A single phenylalanine, on a helix near the end of the target chain, was touched by all three binding loops of the starting nanobody. It belongs to a Bacterioplanoides protein containing a dinitrogenase iron-molybdenum cofactor biosynthesis domain. The structures and binding effects we will look at were all computed, and none was measured.

Here is the target: MKIAVASLNGETVCGQPGRCRTFILFDTDGFEVLEQENIEFSEDYVLQGFDPEKSHPVDKMDVLIASAIGEGLVNQLQQRDVIAVATNVKDAAEAAQRFLDGDLPIKDAKKKKKK

And here is the starting nanobody: EVQLLESGGGLVQAGDSLRLSCAASGRTSRVYSMGWFRQAPGKEREFVAAILLLTGRTYYADSVKGRFTISRDNAKNTVYLQMNSLKPEDTAIYYCAAGRALRLKRLSRPEEYLYWGQGTQVTVSS

With each chain numbered sequentially, our phenylalanine was target F99. The binder's CDR1 lay along target residues 99 to 102, CDR2 reached Q78, I83 and F99, and CDR3 ran from G30 and F31 to the acidic D59, D62 and D81. A script chose the replacements, all in the binder, and each mutant was made from and compared with the baseline, the best design up to then.

We began with R57Y+R100V, which was predicted to impair binding severely. Binder R57 had hydrogen-bonded to the backbone of target Q78, while binder R100 bonded to the backbones of target G30 and L100 and rested against F31. With both long, charged donors gone, the mutant could not be placed reliably.

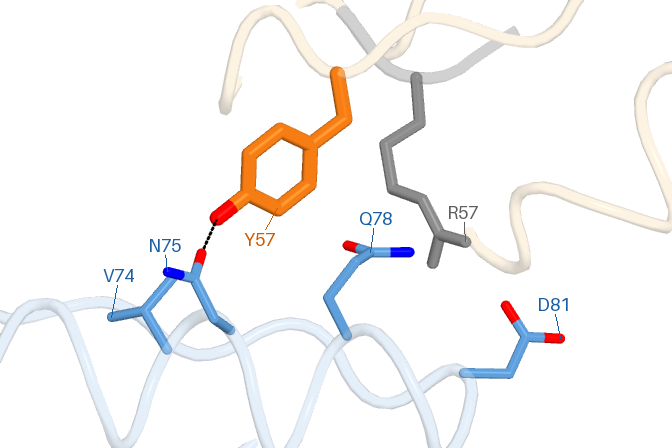
R57Y near target Q78 and D81, with the old side chain gray, the new one orange and target residues blue. Here and below, any dashes link polar atoms that lie close in one sampled model; a bond that most other predictions lack is treated as absent in the text.

A large predicted loss came with S29A+L54P. Binder S29 had touched target G102, and binder L54 had leaned on F99. The new complex was too uncertain to read, though proline may have bent CDR2 as well as shortening a hydrophobic contact.

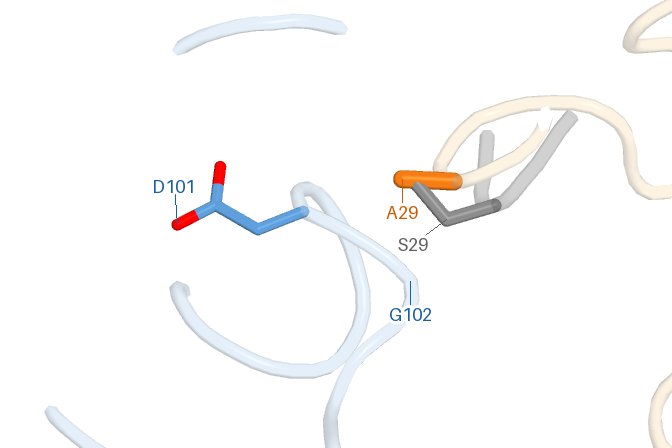
S29A beside target D101 and G102.

L104P, on its own, was predicted to impair binding sharply. Binder L104 had used its backbone to hydrogen-bond to target D81, and no dependable arrangement emerged with proline there. Proline lacks an amide hydrogen and restricts the backbone, so it plausibly disrupted that bond.

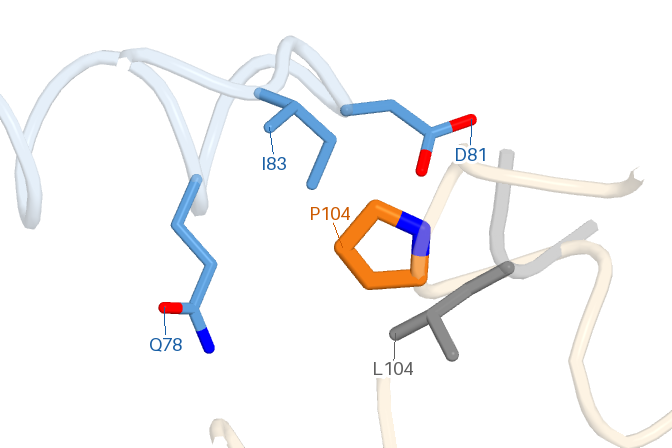
L104P with target Q78, D81 and I83.

For R57Y+L104F, the prediction was weaker binding. Binder F104 preserved the backbone bond to target D81, while Y57 still touched Q78 but lost arginine's hydrogen bond. Elsewhere, binder L52 gained contact with target I83, and binder R100 let go of target L100. The lost bonds may have outweighed the new contact.

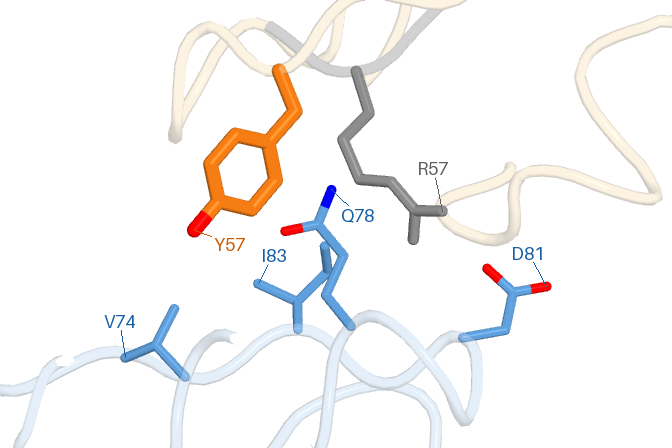
R57Y among target V74, Q78, D81 and I83.

R100Y+L114V was predicted to impair binding badly, and left no trustworthy model of the complex. Binder L114 had only grazed target F31, so suspicion fell on losing R100 and its two bonds to the target backbone, although the pair could not separate the effects.

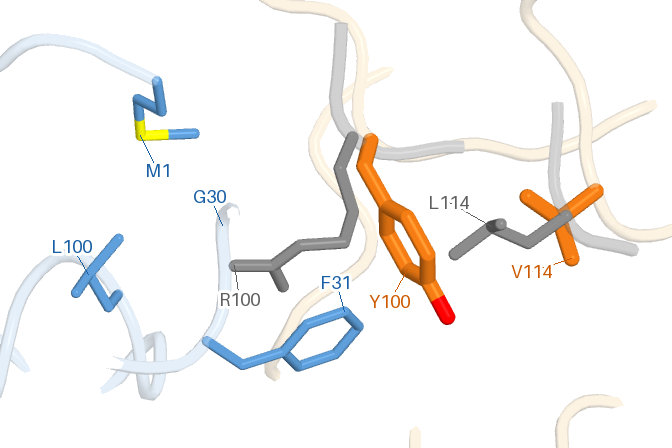
R100Y+L114V near target G30, F31 and L100.

R103K was predicted to improve binding, and it became the baseline. Binder R103 had formed a salt bridge with target D62 and bonded to the backbones of D59, K60 and M61. Lysine gave up the salt bridge and the K60 bond, but added a bond to the backbone of D81 and lay against both D62 and D81. Its compact charged tip probably fitted this cluster of backbone oxygens better.

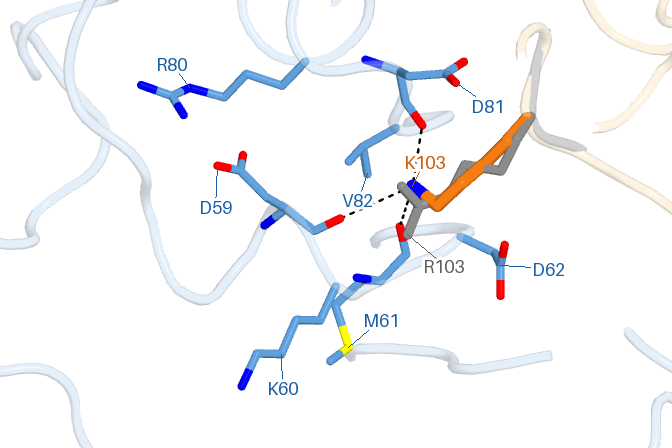
R103K with target D59, K60, M61, D62 and D81.

With L102M+K103L, predicted binding fell steeply, and the binder found no convincing position. Binder L102 had nestled among target M1, D62, I83 and F99, and methionine changed the shape of that plug. Leucine at binder position 103, meanwhile, could supply none of lysine's side-chain hydrogen bonds.

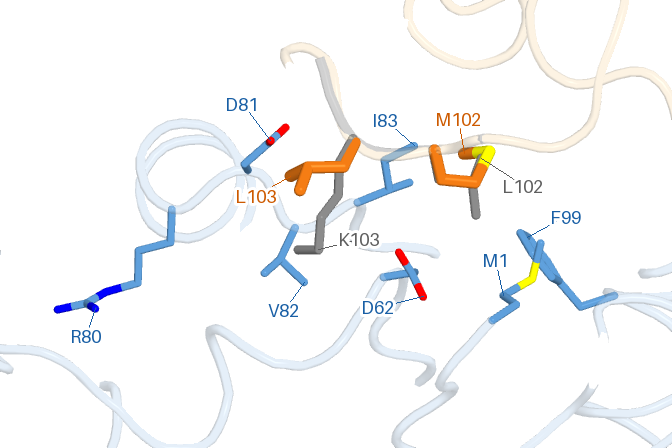
L102M+K103L laid onto the earlier design's pose, near target M1, D62, D81, I83 and F99.

L104I+K105S was predicted to improve binding, and both replacements joined K103 in the baseline. Binder I104 kept the backbone bond to target D81. Binder K105 had hardly reached that aspartate, whereas serine bonded to it through both backbone and side chain. A short hydroxyl seemed to suit the carboxylate, though isoleucine may have shared in the gain.

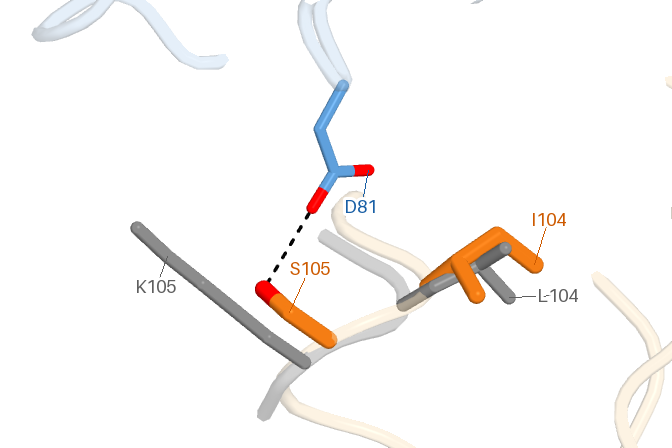
L104I+K105S beside target D81.

The single replacement L102F was predicted to impair binding heavily. Leucine's contacts with target M1, D62, I83 and F99 gave way to an unresolved interface. Phenylalanine is hydrophobic too, so the likely trouble was fitting a broad, rigid ring into that space.

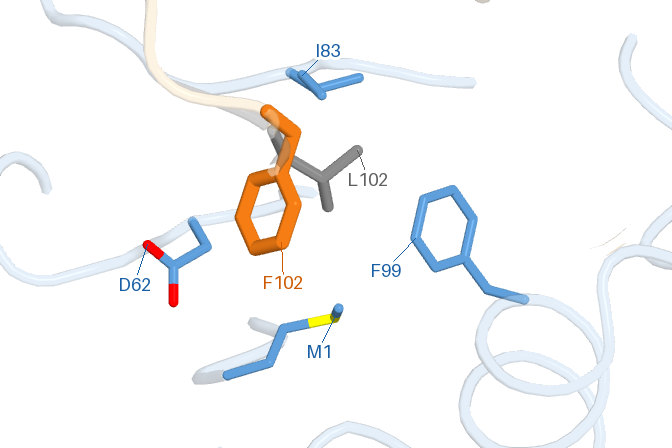
L102F among target M1, D62, I83 and F99.

R57L+S105Y brought a large predicted drop in binding. Binder L57 stayed against target Q78 without the hydrogen bond, and Y105 only brushed D81, losing both of serine's bonds. Binder Y32 gained a bond to the backbone of target L100, and I104 gained contact with D81, but these apparently could not compensate.

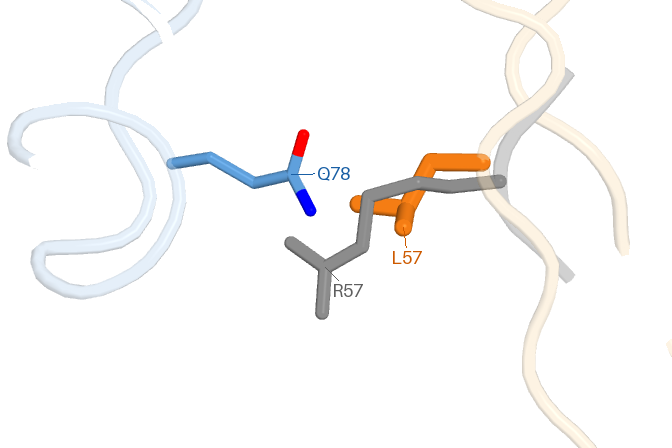
R57L next to target Q78.

I104N was predicted to impair binding greatly. Yet the binder's backbone bond to target D81 survived, so the contacts did not explain the result. Perhaps a hydrophobic side chain here helped hold CDR3 in shape.

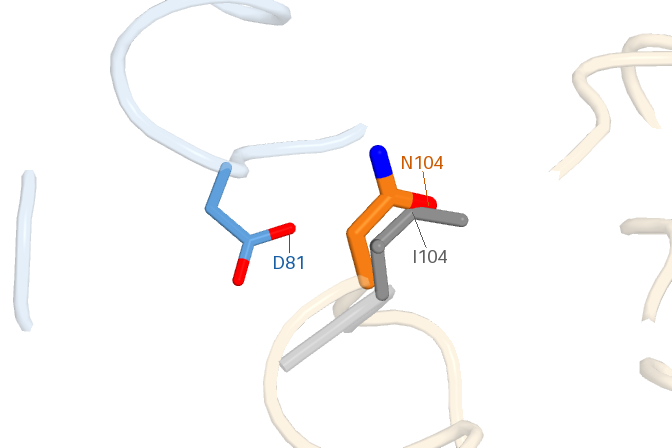
I104N next to target D81.

Then came L102M+K103R, predicted to impair binding by a wide margin. Binder M102 still met target M1, I83 and F99 but lost D62. Binder R103 restored the D62 salt bridge and dropped the bond to the backbone of D81. This fitted the earlier preference for lysine, while leaving methionine's share uncertain.

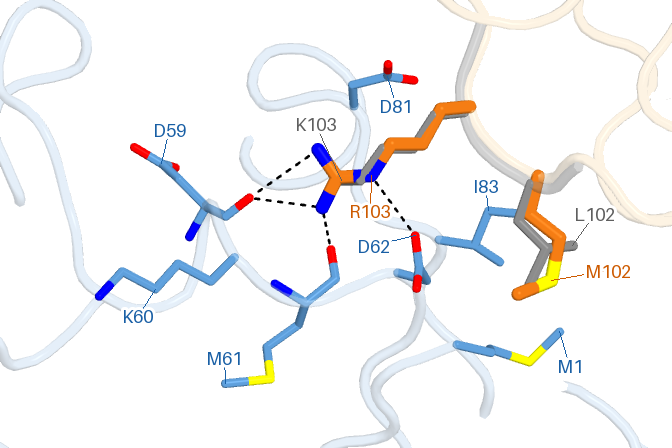
L102M+K103R with target M1, D59, M61, D62, D81 and I83.

R30I+K103Y was predicted to weaken binding drastically, with no credible placement on the target. Binder R30 had made a salt bridge with target D101, and K103 had bonded to three backbone sites. Removing two positive charges from an acidic surface was a plausible cause.

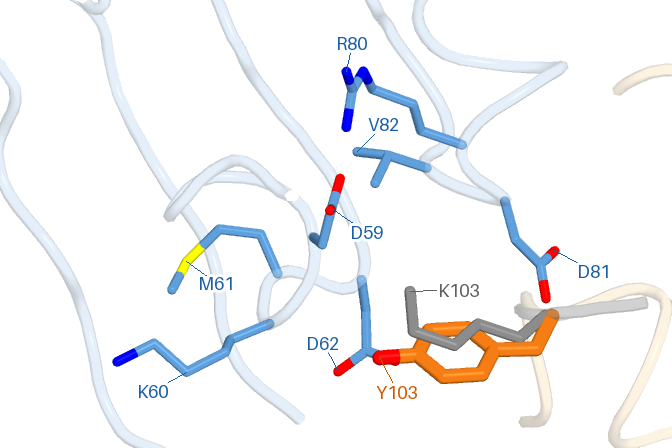
K103Y laid onto the earlier design's pose, near target D59, M61, D62 and D81.

For L102K, the predicted impairment was severe, and the binding geometry remained unclear. Although target D62 was close, leucine's other partners were the nonpolar M1, I83 and F99. Putting a charge among them was probably costly.

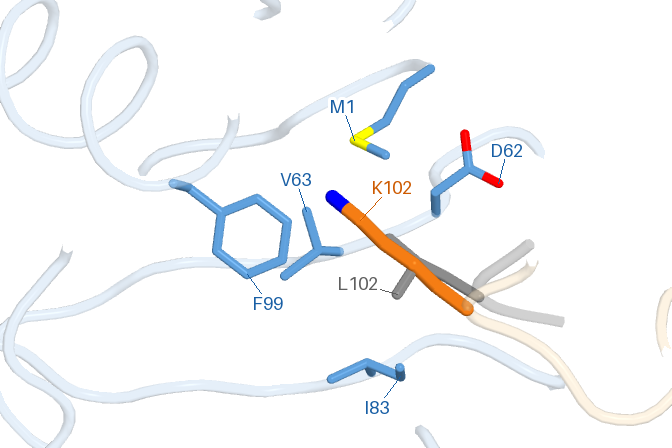
L102K laid onto the earlier design's pose, among target M1, D62, I83 and F99.

L54F+L102F was also predicted to impair binding strongly. Both binder leucines had touched target F99, and with two rings in their place the model became unreliable. Since L102F had done comparable harm alone, we learned little about position 54.

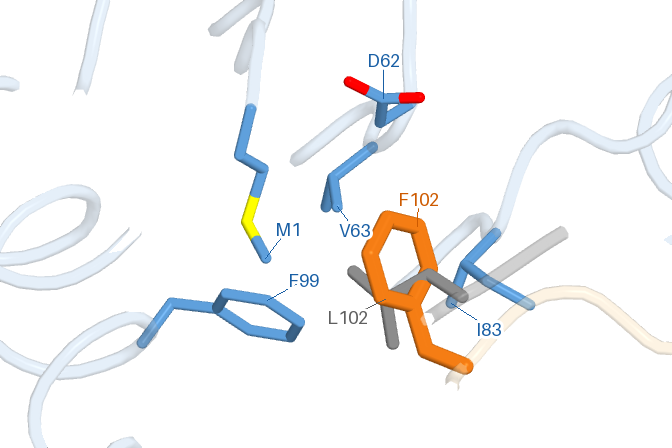
L102F with target M1, D62, I83 and F99.

Predicted binding declined sharply with Y32P+R100Y. Binder Y32 had touched target M1 and bonded to the backbone of F99, while proline held no lasting contact. Binder Y100 stayed against target F31 but lost arginine's backbone bonds. Binder T55 also left target I83, L102 left D62, and S105 lost its backbone bond to D81, suggesting a shift across the interface.

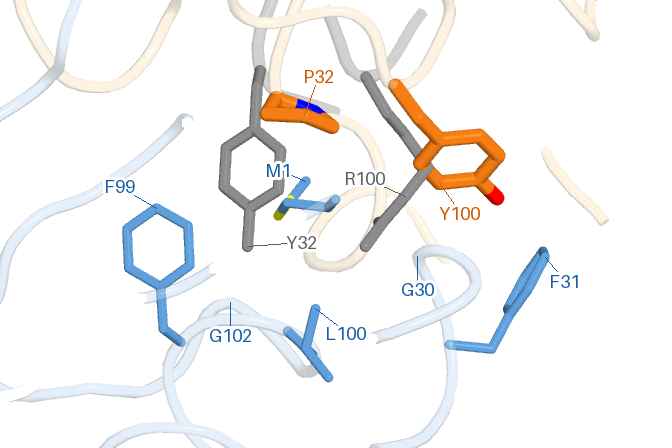
Y32P+R100Y near target M1, G30, F31, F99 and L100.

Y32R+L114H was predicted to improve binding and became the baseline. Binder R32 kept the bond to the backbone of target F99 and traded contact with M1 for contact with F99. Arginine may suit the exposed carbonyls at a helix end. Binder L54 gained target I83, while binder R100 lost both its backbone bonds, so those were evidently dispensable here. Neither residue at binder position 114 held steady contact, which pointed toward R32 without isolating its effect.

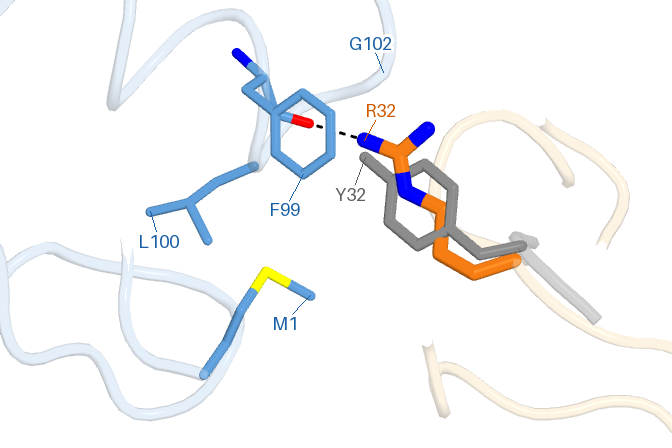
Y32R near target M1, F99, L100 and G102.

That left Y32R+R103K+L104I+K105S+L114H as the best design overall, with a confidently modelled interface and predicted binding far better than at the start.

Here is its sequence: EVQLLESGGGLVQAGDSLRLSCAASGRTSRVRSMGWFRQAPGKEREFVAAILLLTGRTYYADSVKGRFTISRDNAKNTVYLQMNSLKPEDTAIYYCAAGRALKISRLSRPEEYHYWGQGTQVTVSS

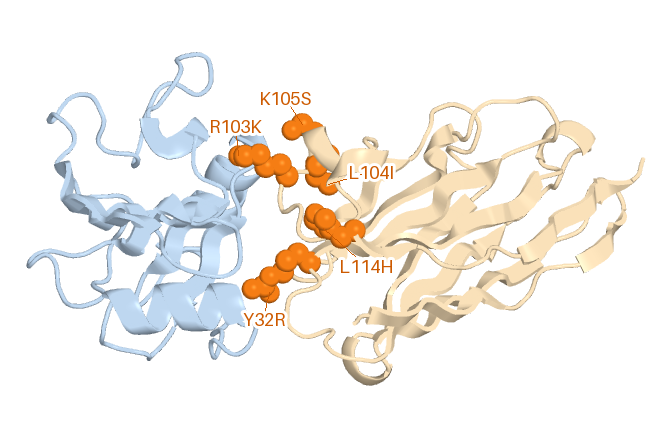
The whole final complex, with the target pale blue, the binder pale orange and side chains that differ from the start as orange spheres.

So what did this target want? At its hydrophobic patch of M1, I83 and F99, the predictions favored leucine at binder position 102, with L54 and T55 alongside. Next door, they favored lysine at binder 103 for the backbones of target D59, M61 and D81. For target D81 itself, they favored isoleucine at binder 104 with its backbone free to bond, and a small serine at 105.

Around the edge, the favored design carried binder arginines: R30 for target D101, R32 for F99, R57 for Q78 and R100 against F31. That evidence was softer, since each was only ever changed alongside another position. The predictions argued against a ring or a charge at binder 102, proline or asparagine at 104, and mutants that swapped the donors at 57, 100 or 103 for aliphatic or aromatic side chains.